The starting design was a nanobody directed at a DUF6869 domain-containing protein from Maritimibacter. All structures and outcomes described here were computed, and none was measured in an experiment.

Target sequence: MTAIDRHFIADALGVTDDSLPEGDLPLDRFGARYLDFLRATYETEAFDAHPDYWTDLLLEALIQRKPGLAFDAICAVLAACDDPEDLEIVAAGPLQELMDSHGTDLLTEIDGRANRAPRFRLALSMLWAEGGGPAMLKARIRAVAAEPEAVDNDDLPPAVGLT

Starting nanobody: QVQLQESGGGLVQAGGSLRLSCAASGRLFRNDKLGWFRQAPGTEREFVAAITWRTGYTYYADSVKGRFTISIDKAKNTVYLQMNSLKPEDTAVYYCAAFLGASPDSDRTYWGQGTQVTVSS

A model of the two together, with the target as the first chain:
Amino acid sequence: MTAIDRHFIADALGVTDDSLPEGDLPLDRFGARYLDFLRATYETEAFDAHPDYWTDLLLEALIQRKPGLAFDAICAVLAACDDPEDLEIVAAGPLQELMDSHGTDLLTEIDGRANRAPRFRLALSMLWAEGGGPAMLKARIRAVAAEPEAVDNDDLPPAVGLT
Amino acid sequence: QVQLQESGGGLVQAGGSLRLSCAASGRLFRNDKLGWFRQAPGTEREFVAAITWRTGYTYYADSVKGRFTISIDKAKNTVYLQMNSLKPEDTAVYYCAAFLGASPDSDRTYWGQGTQVTVSS
Repeated sequence: MTAIDRHFIADALGVTDDSLPEGDLPLDRFGARYLDFLRATYETEAFDAHPDYWTDLLLEALIQRKPGLAFDAICAVLAACDDPEDLEIVAAGPLQELMDSHGTDLLTEIDGRANRAPRFRLALSMLWAEGGGPAMLKARIRAVAAEPEAVDNDDLPPAVGLT
Repeated sequence: QVQLQESGGGLVQAGGSLRLSCAASGRLFRNDKLGWFRQAPGTEREFVAAITWRTGYTYYADSVKGRFTISIDKAKNTVYLQMNSLKPEDTAVYYCAAFLGASPDSDRTYWGQGTQVTVSS
């Protein structure tokens, strides 16, 4: 159902539609691929040499131009996570960027997802909230985020409600 | 490993300006934040300003908004803090930090040695 439009992908990557596979990109496929990219690259200098660097470019374009779809795409990334370390890298990277750029525009989406998705609540607890930014956004995130001691090293809440 | 070196501190009169620099040696990663914290004697270290290396997104403590500006020069691996309209309560040792993730208190955080800023009335 939810997918990234093929024409948007072509435009974001600076290629023609004909150079892409047929059809739109399902968010679950995108999410799994992007997480593999993050795992391989978040501590490397040559992240832009990775063959899946296109996933990073695409998510950045979504954050900038389609923040509602970026929200859903990031939830698909969260659903693909296996352990708390995966959540930490997604929270510090794309989730933080989305909240910094568009969080106040996404309050309904944040509330709705936090209400039904315990893993989303845990991911929100991993955001850095000490900086500036709208007080209402920070208060809303703090109100719905999981408590800091909610997870041990090997145990994530289930992915239910994320997608 | 990243090493951070602050410069630009000094003595200035209230209402004056200073510009702090923090040069990073080593490679910063895409999601690193660079920032400034400060500590006056007998107080806990407090957040001042930060910037995300990749995006340039900025964060400011409420006490400095409108007076301080953080910026980066990626070619020089350097972050700057322009401090205007300085007040005596801005007097502190200012530390540069590079950190990843949700908290600057993690073992992934790198700290500079600090530079003294003194604002006289």

Residues are numbered sequentially along each chain, not by an antibody scheme. The binder sat with all three CDR loops against a largely acidic surface. In CDR1, F29 touched target E43, while R30 lay against target F47 and formed a salt bridge with target D56. In CDR2, R54 paired with target D56, E60 and E97, and Y57 and Y59 both met target D100. In CDR3, L100 rested on target Y42 and A102 on target M126. Binder residues K33, F47, A50, Y59 and F99 gathered around W128, a tryptophan in a target loop.

The first design carried Y57S in CDR2. The tyrosine had lain against target D100 and hydrogen-bonded to its backbone. Relative to the starting design, the replacement was predicted to disfavor complex formation. Serine made no lasting contact, probably because it was too short to reach, and new contacts from binder Y59 to target G132 and binder R108 to target Y42 did not compensate. The starting design remained the current lead.

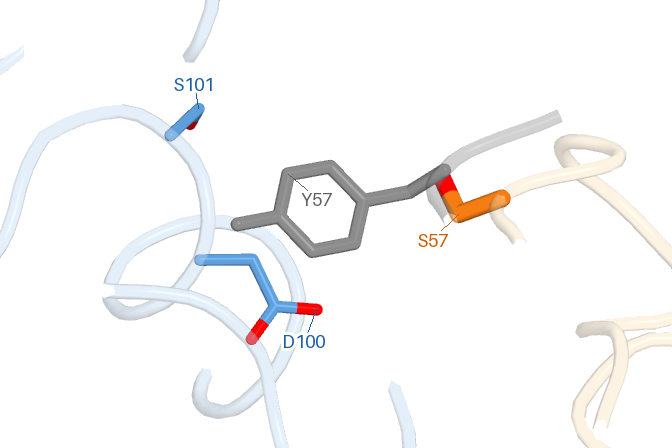
Y57S beside target D100 and S101, with the old side chain in gray, the new one in orange and target residues in blue. These views use one predicted model apiece and draw its polar contacts as dashes; a bond that most other predictions lack is treated as absent in the text.

Y59L replaced the other CDR2 tyrosine, which hydrogen-bonded to target D100 and also touched target W128 and G131. The prediction was a large impairment, and the lead was unchanged. The complex could not be modelled with confidence, so no new contacts could be assigned. Leucine may have kept considerable bulk near the target while giving up the polar bond.

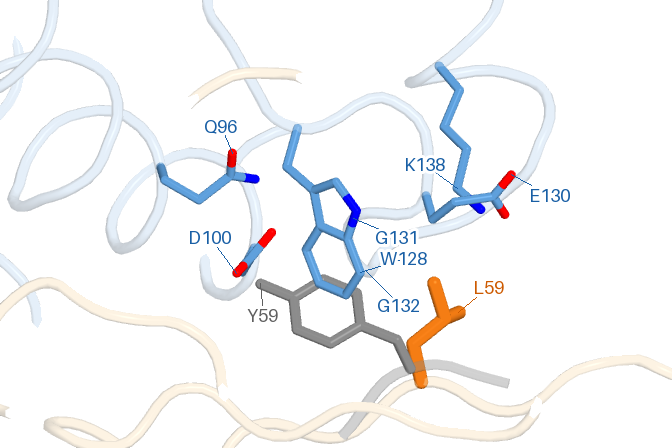
Y59L with target Q96, D100, W128, E130, G131, G132 and K138.

Y59F kept the ring that had touched target W128 and removed only the hydroxyl that bonded to target D100. The expected effect on affinity was strongly detrimental, and the tyrosine stayed. Again no reliable placement of the binder emerged. This suggested that a ring was tolerated here only when it brought a polar partner for the target's carboxylate.

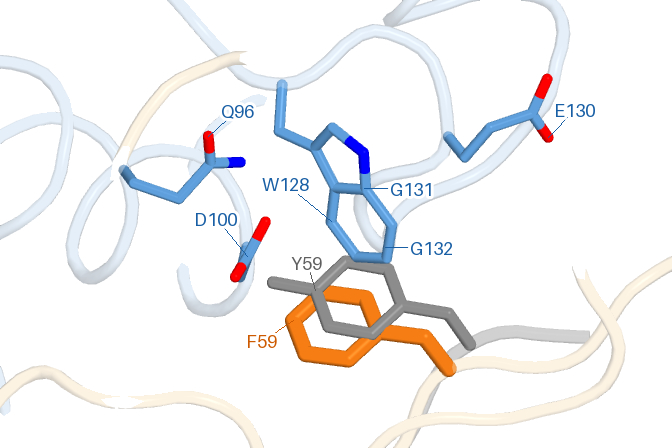
Y59F with target Q96, D100, W128, E130, G131 and G132.

Y59A removed both ring and hydroxyl from the same site between target D100 and W128. With this replacement, the modelled association improved, and the design became the current lead. Alanine lay against target W128 and E130, while binder Y57 gained a hydrogen bond to the backbone of target G133 and binder R108 a salt bridge with target E43. A small side chain probably let the target loop settle closer. On that reading, tyrosine had partly offset its bulk with a hydrogen bond, which leucine and phenylalanine could not do.

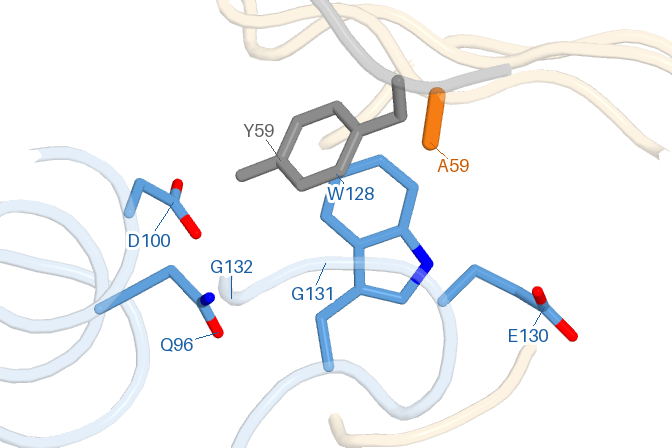
Y59A with target Q96, D100, W128, E130, G131 and G132.

L28N changed a CDR1 leucine that had no regular partner on the target. Compared with the current lead, it was predicted to favor complex formation, and it was carried forward with Y59A. Asparagine hydrogen-bonded to the backbone of target T41, Y42 and T44 and touched target F47, and its own main chain bonded to that of target T44.

The surrounding contacts shifted too. Binder G26 bonded through its backbone to target E45, R27 met target Y42, and R54 met target G93. Binder F29 left target E43, R27 lost its bond to that residue's backbone, and R54 lost its salt bridge with target E60. The gain probably came from the asparagine amide, which can satisfy exposed backbone groups where a helix runs into a loop, as leucine cannot.

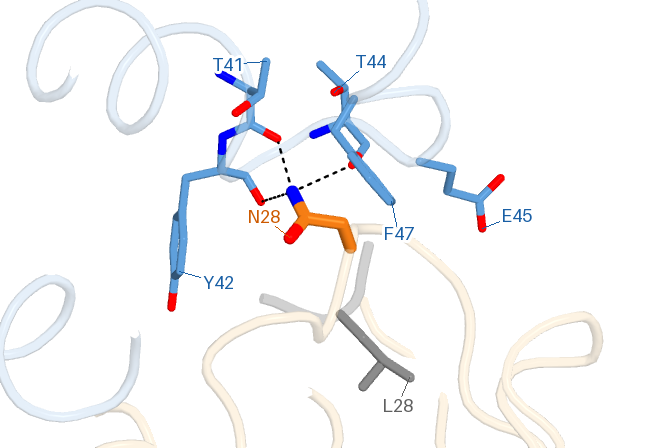
L28N with target T41, Y42, T44, E45 and F47, the previous binder laid onto the new pose.

Next door, R27V replaced an arginine that lay along target Y42 and E43. A large impairment was predicted, so the arginine was retained. Valine had no stable contact, and the bonds from binder G26 to target E45 and from N28 to target T41 and Y42 disappeared. Scattered gains, including a restored salt bridge from binder R54 to target E60, were not enough. The long, positive arginine had probably helped hold CDR1 against this acidic loop.

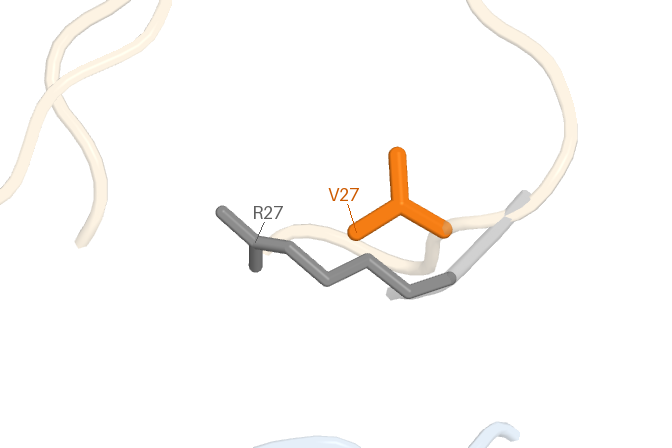
R27V, with the previous binder laid onto the new pose and no target residue near enough to be drawn.

R54D reversed the charge of the CDR2 arginine that formed salt bridges with target D56 and E97 and touched target G93. Its computed effect on affinity was detrimental, and it was not kept. Aspartate did not engage the target, and binder T55 lost target E97, although N31 picked up target A92. A short, negative side chain could not reproduce the salt bridges and was probably repelled by these carboxylates.

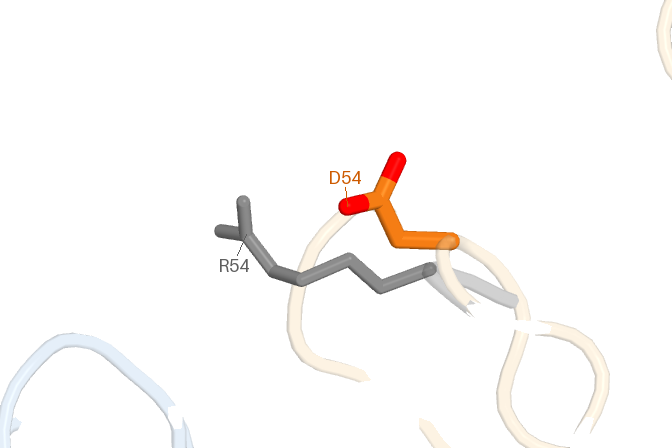
R54D, with the previous binder laid onto the new pose and no target residue within drawing range.

A50V enlarged a CDR2 alanine that touched target W128. The predicted association deteriorated, and the lead stood. Valine still touched the tryptophan, and binder R54 regained target E60, so the contacts did not explain the decline. The branched side chain may have crowded a space suited to a methyl group.

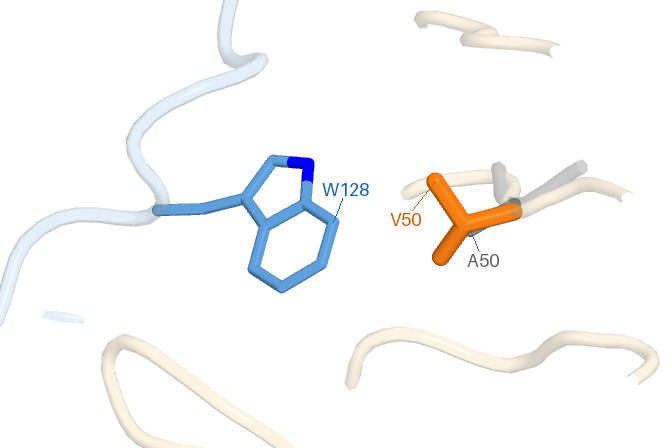
A50V beside target W128.

K33R exchanged one positive residue for another in CDR1, where lysine rested against target W128. Relative to the current lead, it was predicted to leave complex formation essentially unaffected, and lysine was kept. Arginine preserved the tryptophan contact, reached target A92 and hydrogen-bonded to target Q96, while binder R54 again paired with target E60. The larger group evidently had room, but its extra contacts brought no clear advantage.

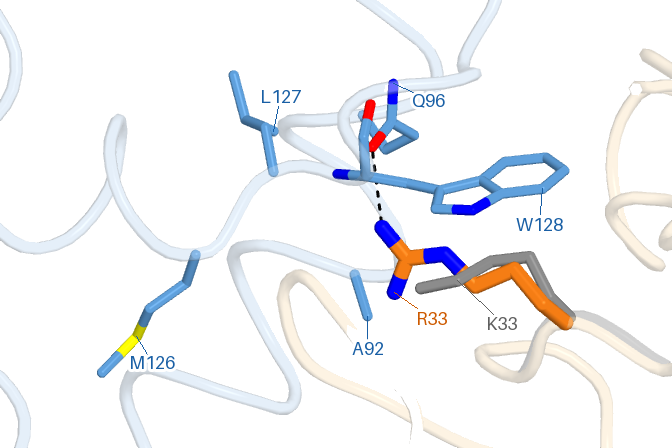
K33R with target A92, Q96, M126, L127 and W128.

F99S replaced a CDR3 phenylalanine that also bordered target W128. The model indicated a severe impairment, and the replacement was dropped. Serine made no persistent contact. In CDR1, N28 lost its side-chain bonds to the backbone of target T41, Y42 and T44, although it formed other contacts with Y42. The ring may therefore have supported the arrangement of the binder's loops as well as covering the tryptophan.

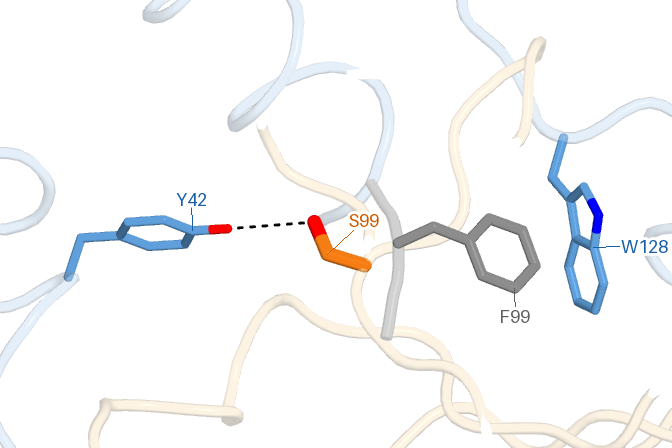
F99S with target Y42 and W128.

T52H altered a CDR2 threonine that touched target W128 in the current lead. The expected effect on affinity was beneficial, and the design became the new lead, carrying L28N/T52H/Y59A. Histidine kept the tryptophan contact, lay against target Q96 and hydrogen-bonded to the backbone of target A92. Binder Y57 returned to target D100, whereas F99 lost its contact with target W128 and N28 its bond to target Y42. The imidazole, both flat and polar, probably suited a site with an aromatic ring on one side and a helix backbone on the other.

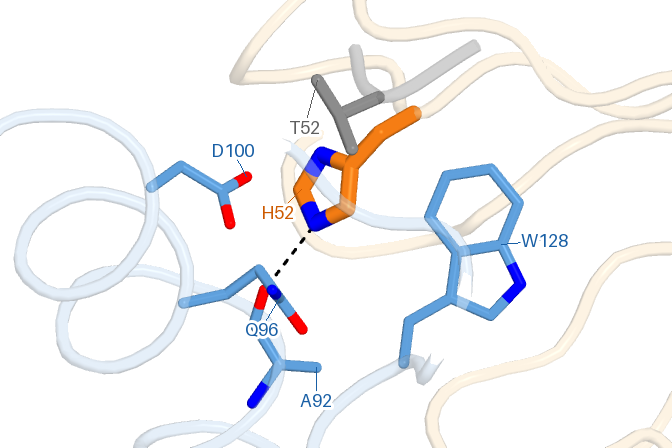
T52H with target A92, Q96, D100 and W128.

A59S added a hydroxyl to the alanine lying against target W128 and E130. The modelled association held about level, and alanine stayed. Serine kept both neighbors and added a hydrogen bond to target E130. Small size appeared to be what counted, and the new bond may only have repaid the cost of taking the polar groups out of water.

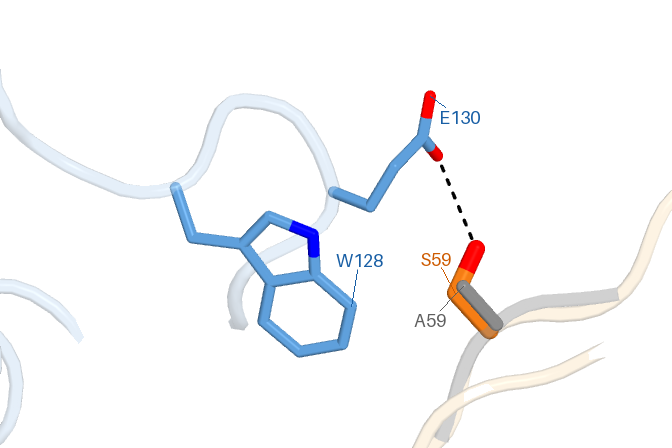
A59S with target W128 and E130.

G101K put a long, positive side chain on a CDR3 glycine whose backbone hydrogen-bonded to target E88. Against the current lead, it was predicted to disfavor complex formation and was set aside. Lysine formed a salt bridge with target E88, and binder R108 gained one with target E85, but the main-chain bond between binder A102 and target M126 was lost. Glycine may have allowed a loop shape worth more than the added charge pairs.

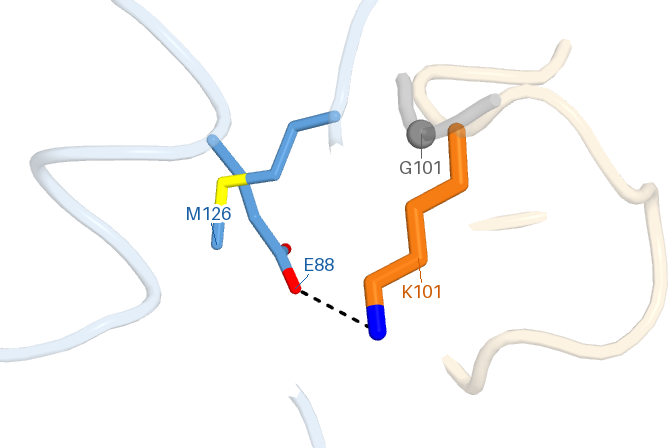
G101K with target E88 and M126.

R27W placed a large aromatic residue where arginine lay along target Y42 and E43. The forecast was a major impairment, leaving the lead as it was. Tryptophan touched only target E43. Binder G26 lost its bond to target E45, and N28 lost its bond to target T41 and its main-chain pairing with target T44. Since valine had disturbed the same network, the position probably needed arginine's charge or flexible reach, and bulk was no substitute.

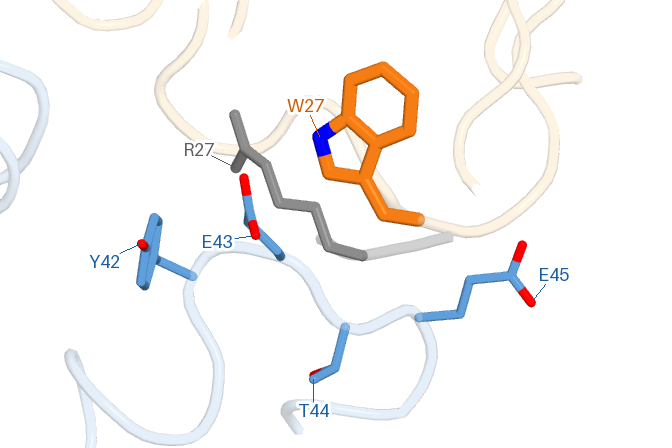
R27W with target Y42, E43, T44 and E45.

S106D introduced a negative charge at a CDR3 serine that only grazed target E88. No appreciable effect on affinity was expected from the model, and serine was retained. The aspartate sat close to the like charge of target E88. At this peripheral position, water probably screened much of the repulsion.

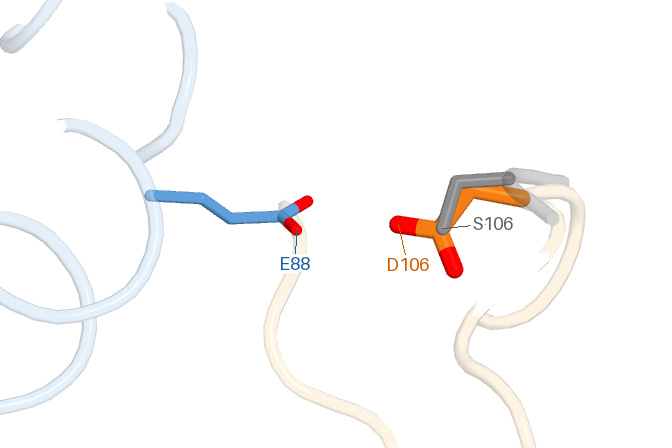
S106D beside target E88.

K33R was then made in the lead containing H52, again replacing the lysine against target W128. This time the predicted association deteriorated sharply, and lysine stayed. Arginine touched the tryptophan and bonded to target Q96 as before, but no longer reached target A92. Despite some new CDR1 contacts, binder N28 lost its bond to target T41, L100 left target Y42, and A102 lost its main-chain bond to target M126. Only T52H distinguished this design from the earlier K33R design, so arginine and histidine probably competed for the space beside target Q96 and W128. A replacement that was harmless in one background proved costly in another.

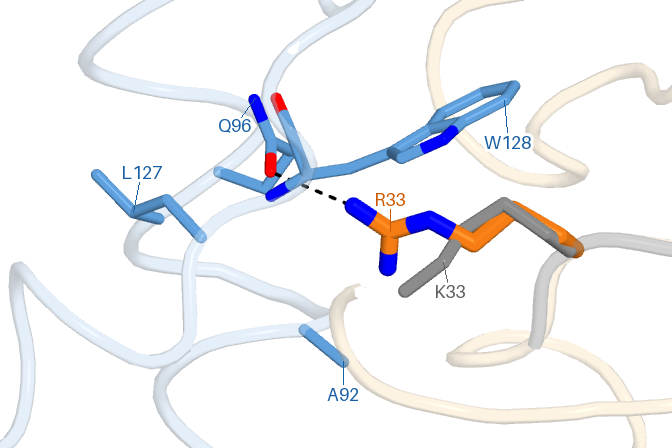
K33R with target A92, Q96, L127 and W128.

The best design overall was L28N/T52H/Y59A. It was predicted to bind far better than the starting nanobody, and its interface was modelled with confidence.

Final nanobody: QVQLQESGGGLVQAGGSLRLSCAASGRNFRNDKLGWFRQAPGTEREFVAAIHWRTGYTAYADSVKGRFTISIDKAKNTVYLQMNSLKPEDTAVYYCAAFLGASPDSDRTYWGQGTQVTVSS

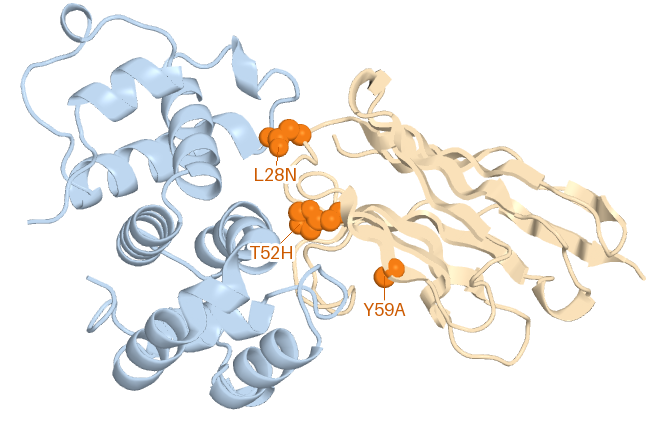
The whole final complex, with the target in pale blue, the binder in pale orange and the side chains that differ from the start as orange spheres.

The predictions favored a closely fitted surround for target W128: alanine at binder position 50, alanine or serine at 59, and histidine at 52 to reach the neighboring helix, with lysine beside it at 33. At the target's T41 to E45 segment, they favored asparagine at binder position 28 to bond with the backbone, supported by arginine at 27. They also favored keeping binder R54 opposite target D56 and E97, Y57 near target D100, and F99 and G101 in CDR3.

The predictions argued against leucine or phenylalanine at binder position 59, valine at 50, valine or tryptophan at 27, a negative charge at 54, serine at 57 or 99, lysine at 101, and arginine at 33 together with histidine at 52. An added hydrogen bond or salt bridge was not enough in itself, and the designs that fared best combined a good fit around the target's tryptophan with intact bonds to its backbone.